# Side-chain requirements for a minibinder against a GspE N-terminal domain

A shallow, largely nonpolar surface poses a problem of fit: with few polar groups to pair with, a binder must match its shape. The site considered here is built mostly from helices, on which alanines, valines and leucines lie beside an aspartate and a few amides. It belongs to a type II secretion system protein GspE N-terminal domain-containing protein from the Cyanobacteriota/Melainabacteria group. All structures and binding effects below are model predictions, not experimental findings.

Target sequence: MEAKPVRLGELLTAAGVLRREDLNEAVQIANDTGQLIGKVLVMSGYLSKHALQVALNAQSLIRDKVVAPDLALVALAVAANQEISFEDALHQLGWVRKKETVTAKLGELLSAAGVIESSELEKALKKSEDTGQPLGSILLKSKVIDDAVLLFALDQQAAVRDGIVSREDAIRLIAAAPKNSRVTSP

Starting binder sequence: SSEEEEEERDFRKFLKKVLKILKKIKELKQQKPSKENEKKIAELQKELKEALKEWREKMQRRRARQ

Predicted starting complex, target first:
């Protein structure tokens, strides 16, 4: 696994979507004009808008550690070749977004925020494993949390995943979230 | 550079293998479901996973030499 920064041009050339010589020319043009490299690549005809969008998606997901760089490189090449979305290419390669990790993070956020008790979380997680149902649905059906709290927590979870909010800040915000009708423990 | 060109050639060979496997899987999925076709698809999916693993390990070894 490589620790180096993810650069758009390096992804495109490594995936075989863009020739090194064309990248070098586009970099020179971008430097001379002050325009973004991706825009120059598309306007110069070296890269389709589709391939650019796929590469930007790959870059983002590698930076967020959602997809391993080596797999993302292959998926980028597949997506450009087949003119499909980056995520569809990932799925063809056997990648699955980790629902268990997302579910565990939601439960961890809710528990750390003090919105649910550990025993309630444990029961809901077991039922989620047994039935395949999302943790949030189980918590709502059992009336452990209300829908306003769940929706806010899901928004915060997405914000943590996207790097907008730290995990610690998300927990604090969930604990302080406005509620329609709060069901609190004794 | 010649090292980058060698990597590009290696990747393109690997990519052709991946695309070939994916095409076979797609064709089998378009046929009527059968136990034989499901078994063939599972074998192709295992082949794909092994190819991806071997490629990843090859690249890790090459980078470790630098």
């Amino acid at each position: 696994m490589e620790a180096k920064p993810v650069r758009l041009g390096e992804l495109l050339t490594a995936a075989g979507v863009l020739r090194r010589e064309d990248l070098n020319e586009a970099v020179q043009i971008a430097n001379d004009t002050g325009q973004l490299i991706g825009k120059v690549l598309v306007m110069s005809g070296y890269l389709s808008k589709h391939a650019l969008q796929v590469a930007l998606n790959a870059q983002s997901l590698i930076r967020d550690k959602v997809v391993a760089p080596d797999l993302a490189l292959v998926a980028l090449a597949v997506a450009a070749n087949q003119e499909i979305s980056f995520e569809d290419a990932l799925h063809q390669l056997g990648w699955v977004r980790k629902k268990e990790t997302v579910t565990a993070k939601l439960g961890e956020l809710l528990s750390a925020a003090g919105v649910i008790e550990s025993s309630e979380l444990e029961k809901a997680l077991k039922k989620s494993e047994d039935t395949g149902q999302p943790l949030g649905s189980i918590l709502l059906k059992s009336k452990v949390i209300d829908d306003a709290v769940l929706l806010f927590a899901l928004d915060q979870q997405a914000a943590v995943r996207d790097g907008i909010v730290s995990r610690e800040d998300a927990i604090r915000l969930i604990a302080a979230a406005p509620k329609n009708s709060r069901v609190t423990s004794p | 550079s010649s090292e980058e060109e060698e990597e590009e050639r290696d990747f393109r060979k690997f990519l052709k293998k991946v695309l070939k496997i994916l095409k076979k899987i797609k064709e089998l999925k378009q046929q009527k479901p059968s136990k034989e076709n499901e078994k063939k698809i599972a074998e192709l999916q295992k082949e794909l996973k092994e190819a991806l693993k071997e490629w990843r390990e090859k690249m890790q070894r090459r980078r470790a030499r630098q």

The 66-residue minibinder meets the target with two helices. Each mutant is made from, and compared with, the best design so far, called the template. Substitutions always refer to the binder.

## 1. F11->L and V18->A

In helix 1, F11 rests against target residues A15, V74 and A77, while V18 only grazes V74, V78 and L93. The binder bearing F11->L and V18->A is predicted to stick far worse than the template, which is retained. No reliable bound arrangement emerges. Both substitutions remove nonpolar bulk and may leave the interface underfilled, but their effects cannot be separated.

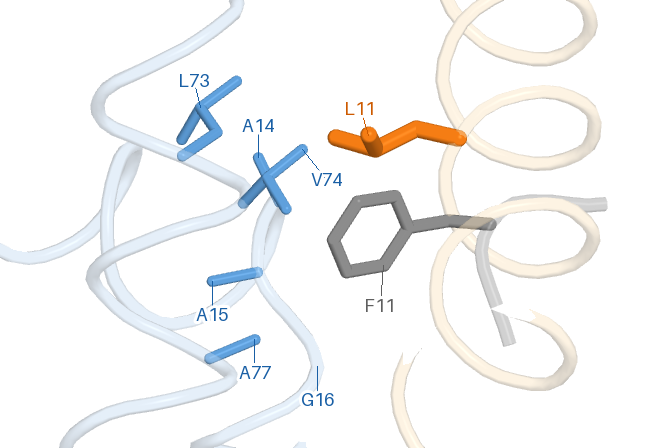
F11->L near target A15, L73, V74 and A77, with the old side chain gray, the new one orange and target residues blue. Only one of the repeated predictions is pictured each time, with dashes for its possible hydrogen bonds; the description keeps to bonds found in a majority of the models.

## 2. K49->Q

K49, in helix 2, makes no lasting contact with the target. Introducing K49->Q raises the predicted affinity, and the mutant becomes the template. Q49 forms a hydrogen bond to the backbone of target L93. That bond may contribute, although removing the lysine's positive charge from the edge of the interface could explain the gain just as well.

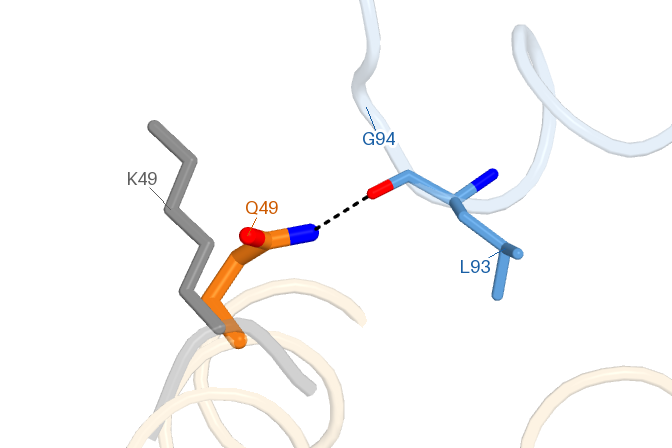
K49->Q beside target L93 and G94.

## 3. F14->V

F14, in helix 1, lies against target V74. Under F14->V, computed binding is better, and the substitution is carried forward. V14 has no steady contact of its own, but binder F11 now reaches target L73, V18 meets V74, and L52 meets L71. The large ring may have been preventing the neighboring side chains from settling onto the target.

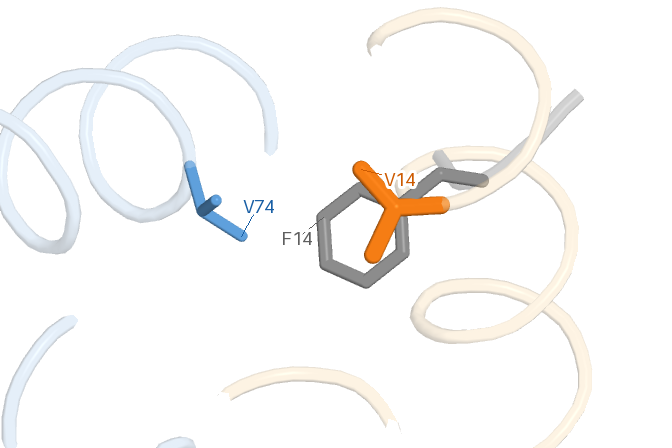
F14->V beside target V74.

## 4. L15->P and L48->F

L15 in helix 1 touches target A77, and L48 in helix 2 touches target L93. The binder is altered by L15->P and L48->F. Its modelled grip is greatly loosened, and neither substitution is kept. The mutant cannot be placed on the target with confidence. Proline lacks the backbone NH needed within a helix, and phenylalanine may crowd L93; either could be responsible.

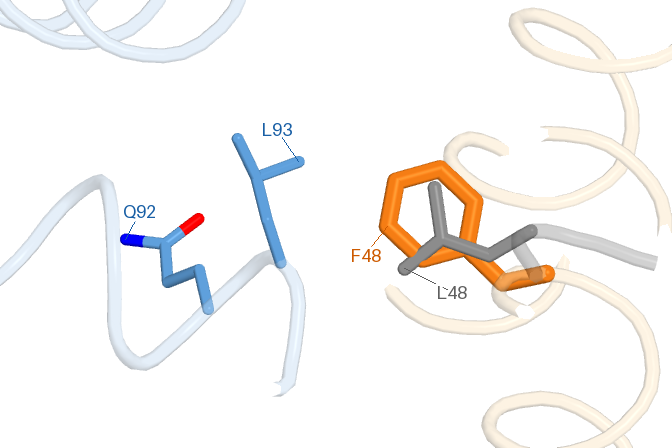
L48->F near target Q92 and L93, with the mutant laid onto the template's pose.

## 5. M59->F and R63->T

In helix 2, M59 rests on target D70. R63, which formed a salt bridge with D70 in the starting design, has no steady contact in the present template. The M59->F, R63->T mutant wins on predicted affinity and becomes the template. F59 spreads across target P69, D70 and L73, while T63 makes no lasting contact. The ring's wider coverage is a plausible cause, but this pair does not isolate it.

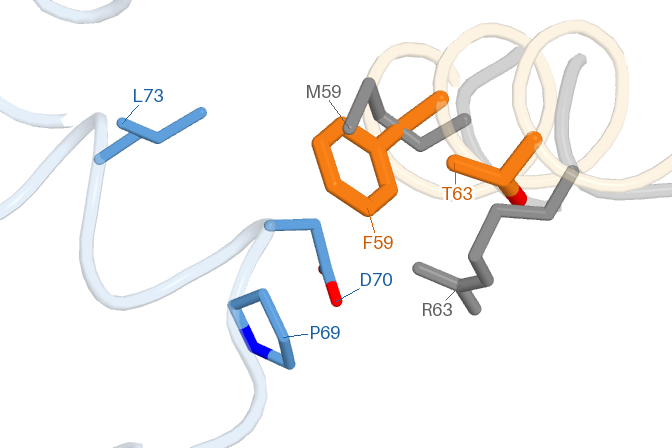
M59->F and R63->T, with target P69, D70 and L73.

## 6. F59->I

F59 covers target P69, D70 and L73. The binder bearing F59->I is expected to stick far worse, so phenylalanine stays. No dependable pose is found. Isoleucine is also hydrophobic, which suggests that shape matters here: a shorter side chain, branched close to the backbone, probably cannot span the surface that a flat ring covers.

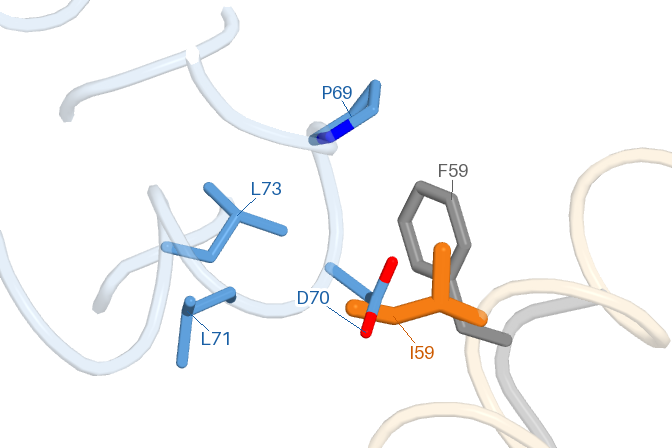
F59->I near target P69, D70, L71 and L73, with the mutant laid onto the template's pose.

## 7. L15->M and L22->D

Along helix 1, L15 contacts target A77, and L22 contacts target V78 and Q92. Introducing L15->M and L22->D sharply lowers the predicted affinity, and the template stands. The bound position becomes uncertain. Pressing a carboxylate against V78 would carry a large desolvation cost, making aspartate the likelier cause, though methionine may share the responsibility.

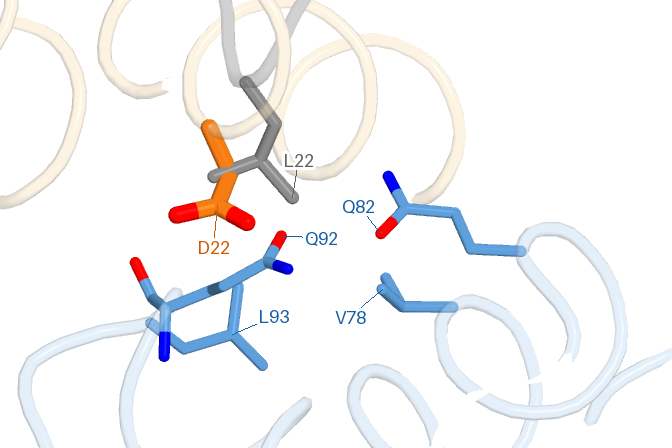
L22->D near target V78, Q82, Q92 and L93, with the mutant superposed on the template's pose.

## 8. L15->F

L15 sits against the small side chain of target A77. Under L15->F, modelled binding is far worse, and leucine is retained. No convincing complex is obtained. Since this substitution is made alone, it shows that position 15 is itself sensitive. The space over A77 probably accommodates a leucine but not a rigid aromatic ring.

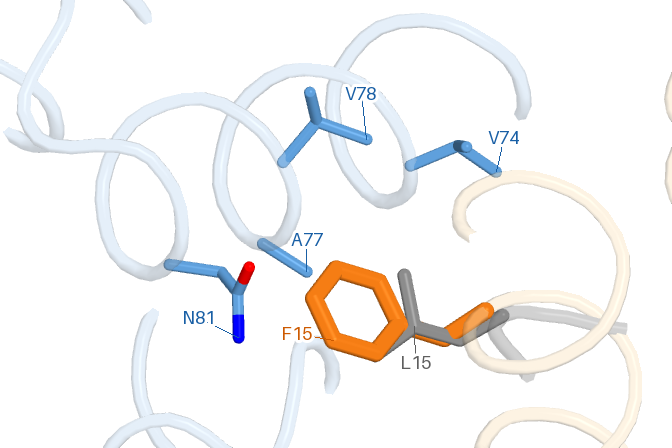
L15->F near target V74, A77, V78 and N81, with the mutant laid onto the template's pose.

## 9. L48->Q and F59->M

In helix 2, L48 lies on target L93, and F59 on target P69, D70 and L73. The binder is altered by L48->Q and F59->M. Its predicted grip is much loosened, and both substitutions are discarded. Q48 only brushes Q92 and L93, and M59 holds no steady contact. Binder V18 also loses target V74, L52 loses L71, and W55 loses its hydrogen bond to the D70 backbone. Weakening two separate nonpolar contacts may unseat the helix, although the share of each is unknown.

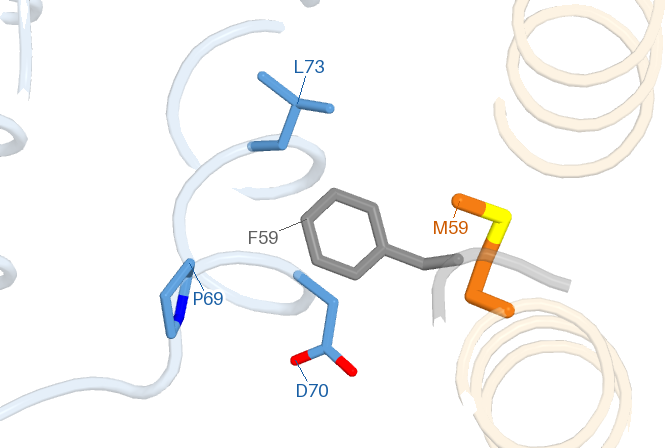
F59->M with target P69, D70 and L73.

## 10. Q49->E

Q49 is hydrogen-bonded to the backbone of target L93. Against the template, the Q49->E mutant roughly ties on computed affinity, and glutamine is kept. E49 makes no persistent contact, so the hydrogen bond appears dispensable. The earlier gain at this position may therefore owe more to removing lysine than to forming that bond.

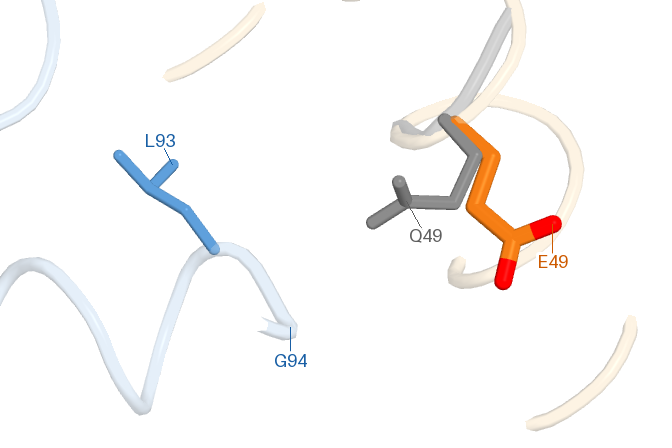
Q49->E beside target L93 and G94.

## 11. F11->P

F11 is nestled among target A15, L73, V74 and A77. The binder bearing F11->P is predicted to stick far worse, leaving the template unchanged. P11 has no stable contact with the target. The substitution removes a broad nonpolar surface and may also distort helix 1, and both effects probably contribute.

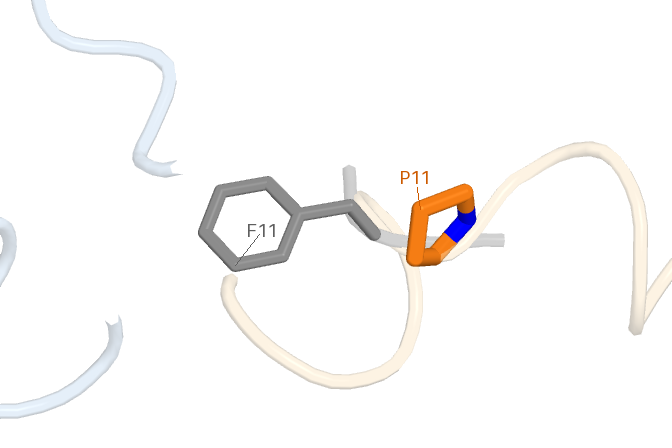
F11->P, with the old binder laid onto the new pose and no target residue near enough to be drawn.

## 12. L22->K and L52->H

L22 in helix 1 meets target V78 and Q92, while L52 in helix 2 meets target L71, V74 and L93. Introducing L22->K and L52->H greatly lowers the expected affinity, and neither is adopted. The mutant has no well-defined pose. Each substitution brings a charged or polar group against aliphatic side chains, which would poorly repay the loss of water, but neither is tested alone.

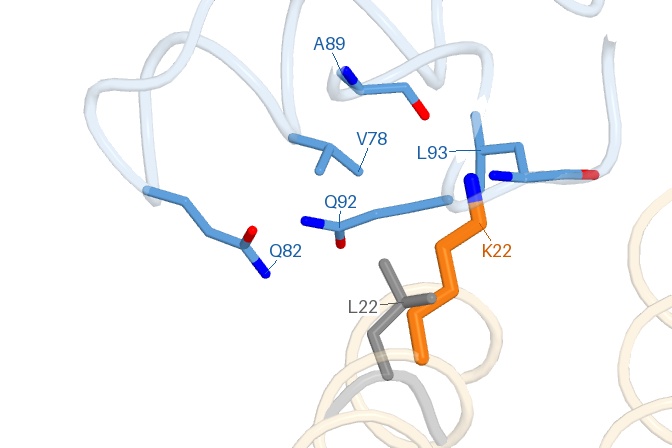
L22->K near target V78, Q82, Q92 and L93, with the mutant superposed on the template's pose.

## 13. F59->Y

The F59 ring lies over target P69, D70 and L73. Under F59->Y, predicted binding is essentially unaffected, and the template keeps phenylalanine. Y59 contacts the same residues. Taken with the isoleucine result, this suggests that the aromatic ring is the useful feature and that an added hydroxyl makes little difference.

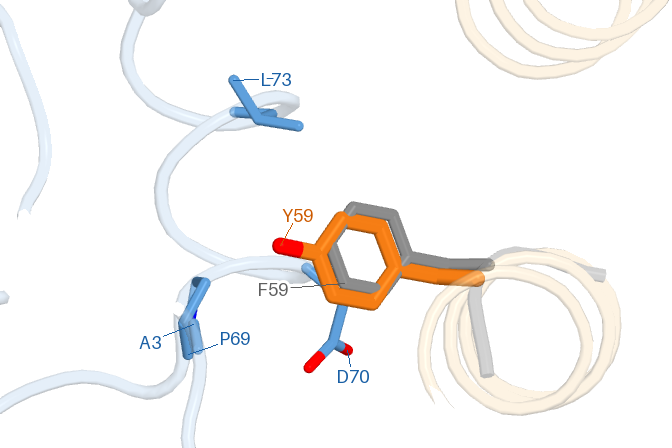
F59->Y with target A3, P69, D70 and L73.

## 14. L19->F

L19, in helix 1, rests on target V78 and N81. The binder is altered by L19->F. Its modelled grip stays about as it was, and the substitution is not carried forward. F19 keeps both partners, while binder L15 gains contact with target V74 and F11 loses A77. The helix seems to absorb the extra bulk through a small adjustment with no net benefit.

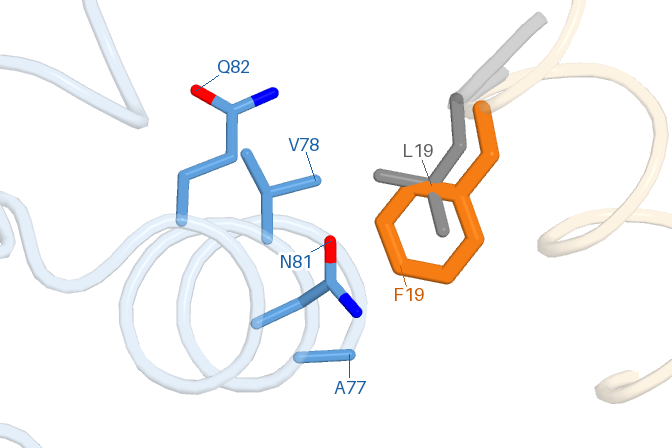
L19->F near target A77, V78, N81 and Q82.

## 15. R56->Y

R56, in helix 2, lies against target D70 and, in this template, forms a salt bridge with it. The R56->Y mutant loses heavily on predicted affinity, so arginine remains. Y56 still touches D70 but offers no opposite charge, and binder L52 loses contact with target L71. The missing ion pair is a likely cause, perhaps compounded by an awkward fit of the ring.

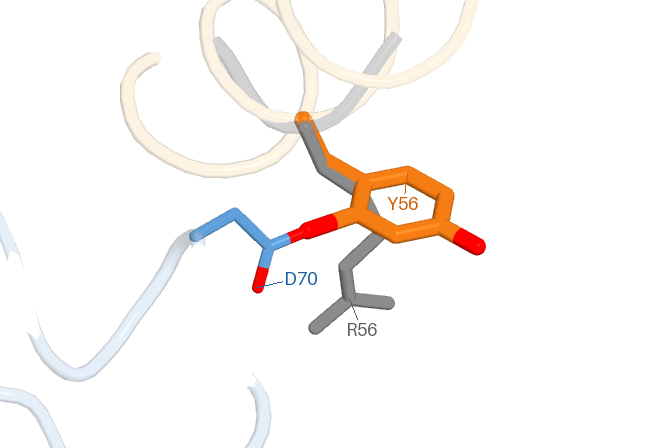
R56->Y beside target D70.

## 16. W55->R

W55, in helix 2, presses on target D70 and hydrogen-bonds to its backbone. The binder bearing W55->R is expected to stick worse than the template, which is retained. R55 merely skims target D70, L73 and V74, and binder L52 again loses L71. A positive charge near the aspartate apparently cannot replace the indole, which combines a rigid surface with a well-placed NH donor.

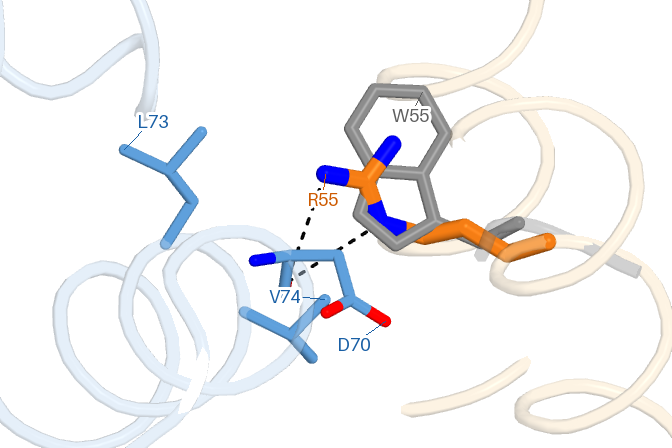
W55->R with target D70, L73 and V74.

## 17. R56->M

R56 provides both close contact and a salt bridge to target D70. Introducing R56->M lowers the predicted affinity, and the template is unchanged. M56 touches target D70 and L71 but cannot form the ion pair. Both neutral replacements thus fare worse than arginine, pointing to a role for its charge. Methionine's smaller penalty may reflect a flexible chain that fits more easily than tyrosine's ring.

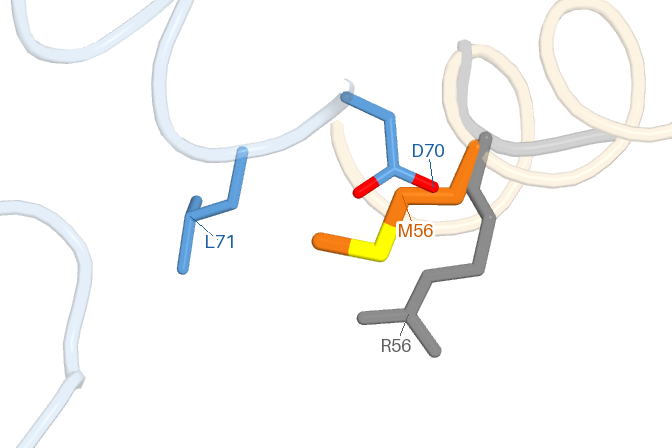
R56->M beside target D70 and L71.

## The resulting design and the demands of the site

The best design is that of mutant 5, carrying F14->V, K49->Q, M59->F and R63->T. It is predicted to bind far better than the starting design, with a confidently modelled interface.

Final binder sequence: SSEEEEEERDFRKVLKKVLKILKKIKELKQQKPSKENEKKIAELQKELQEALKEWREKFQRRTARQ

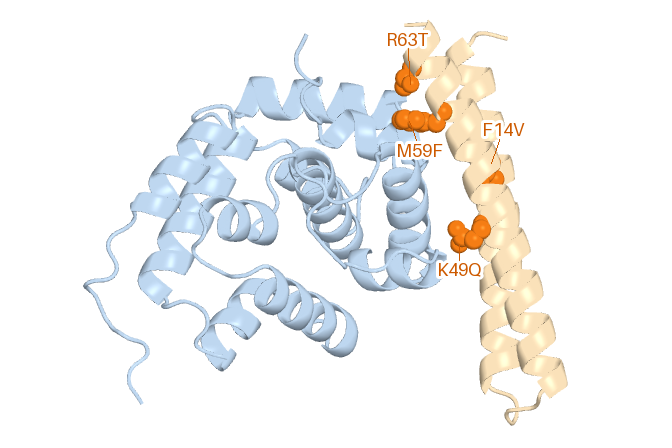
The final complex, with the target pale blue, the binder pale orange and the side chains that differ from the start shown as orange spheres.

The predictions favor a closely fitted nonpolar face. On helix 1, this means phenylalanine at 11 against target A15, L73, V74 and A77, leucine at 15 over A77, and leucine or phenylalanine at 19 against V78 and N81. Valine is preferred to phenylalanine at 14. Binder V18, L22, L48 and L52 complete the face over target L71, V74, V78 and L93. They appear best left aliphatic, although each was changed only alongside another substitution.

Around target D70, the predictions favor tryptophan at 55 for its backbone hydrogen bond, arginine at 56 for its salt bridge, and phenylalanine or tyrosine at 59 to cover P69 and L73. At 49, glutamine or glutamate is preferable to lysine. The choices to avoid are proline within helix 1, an aromatic ring at 15, isoleucine at 59, loss of the charge at 56 and, less certainly, polar or charged groups on the nonpolar face.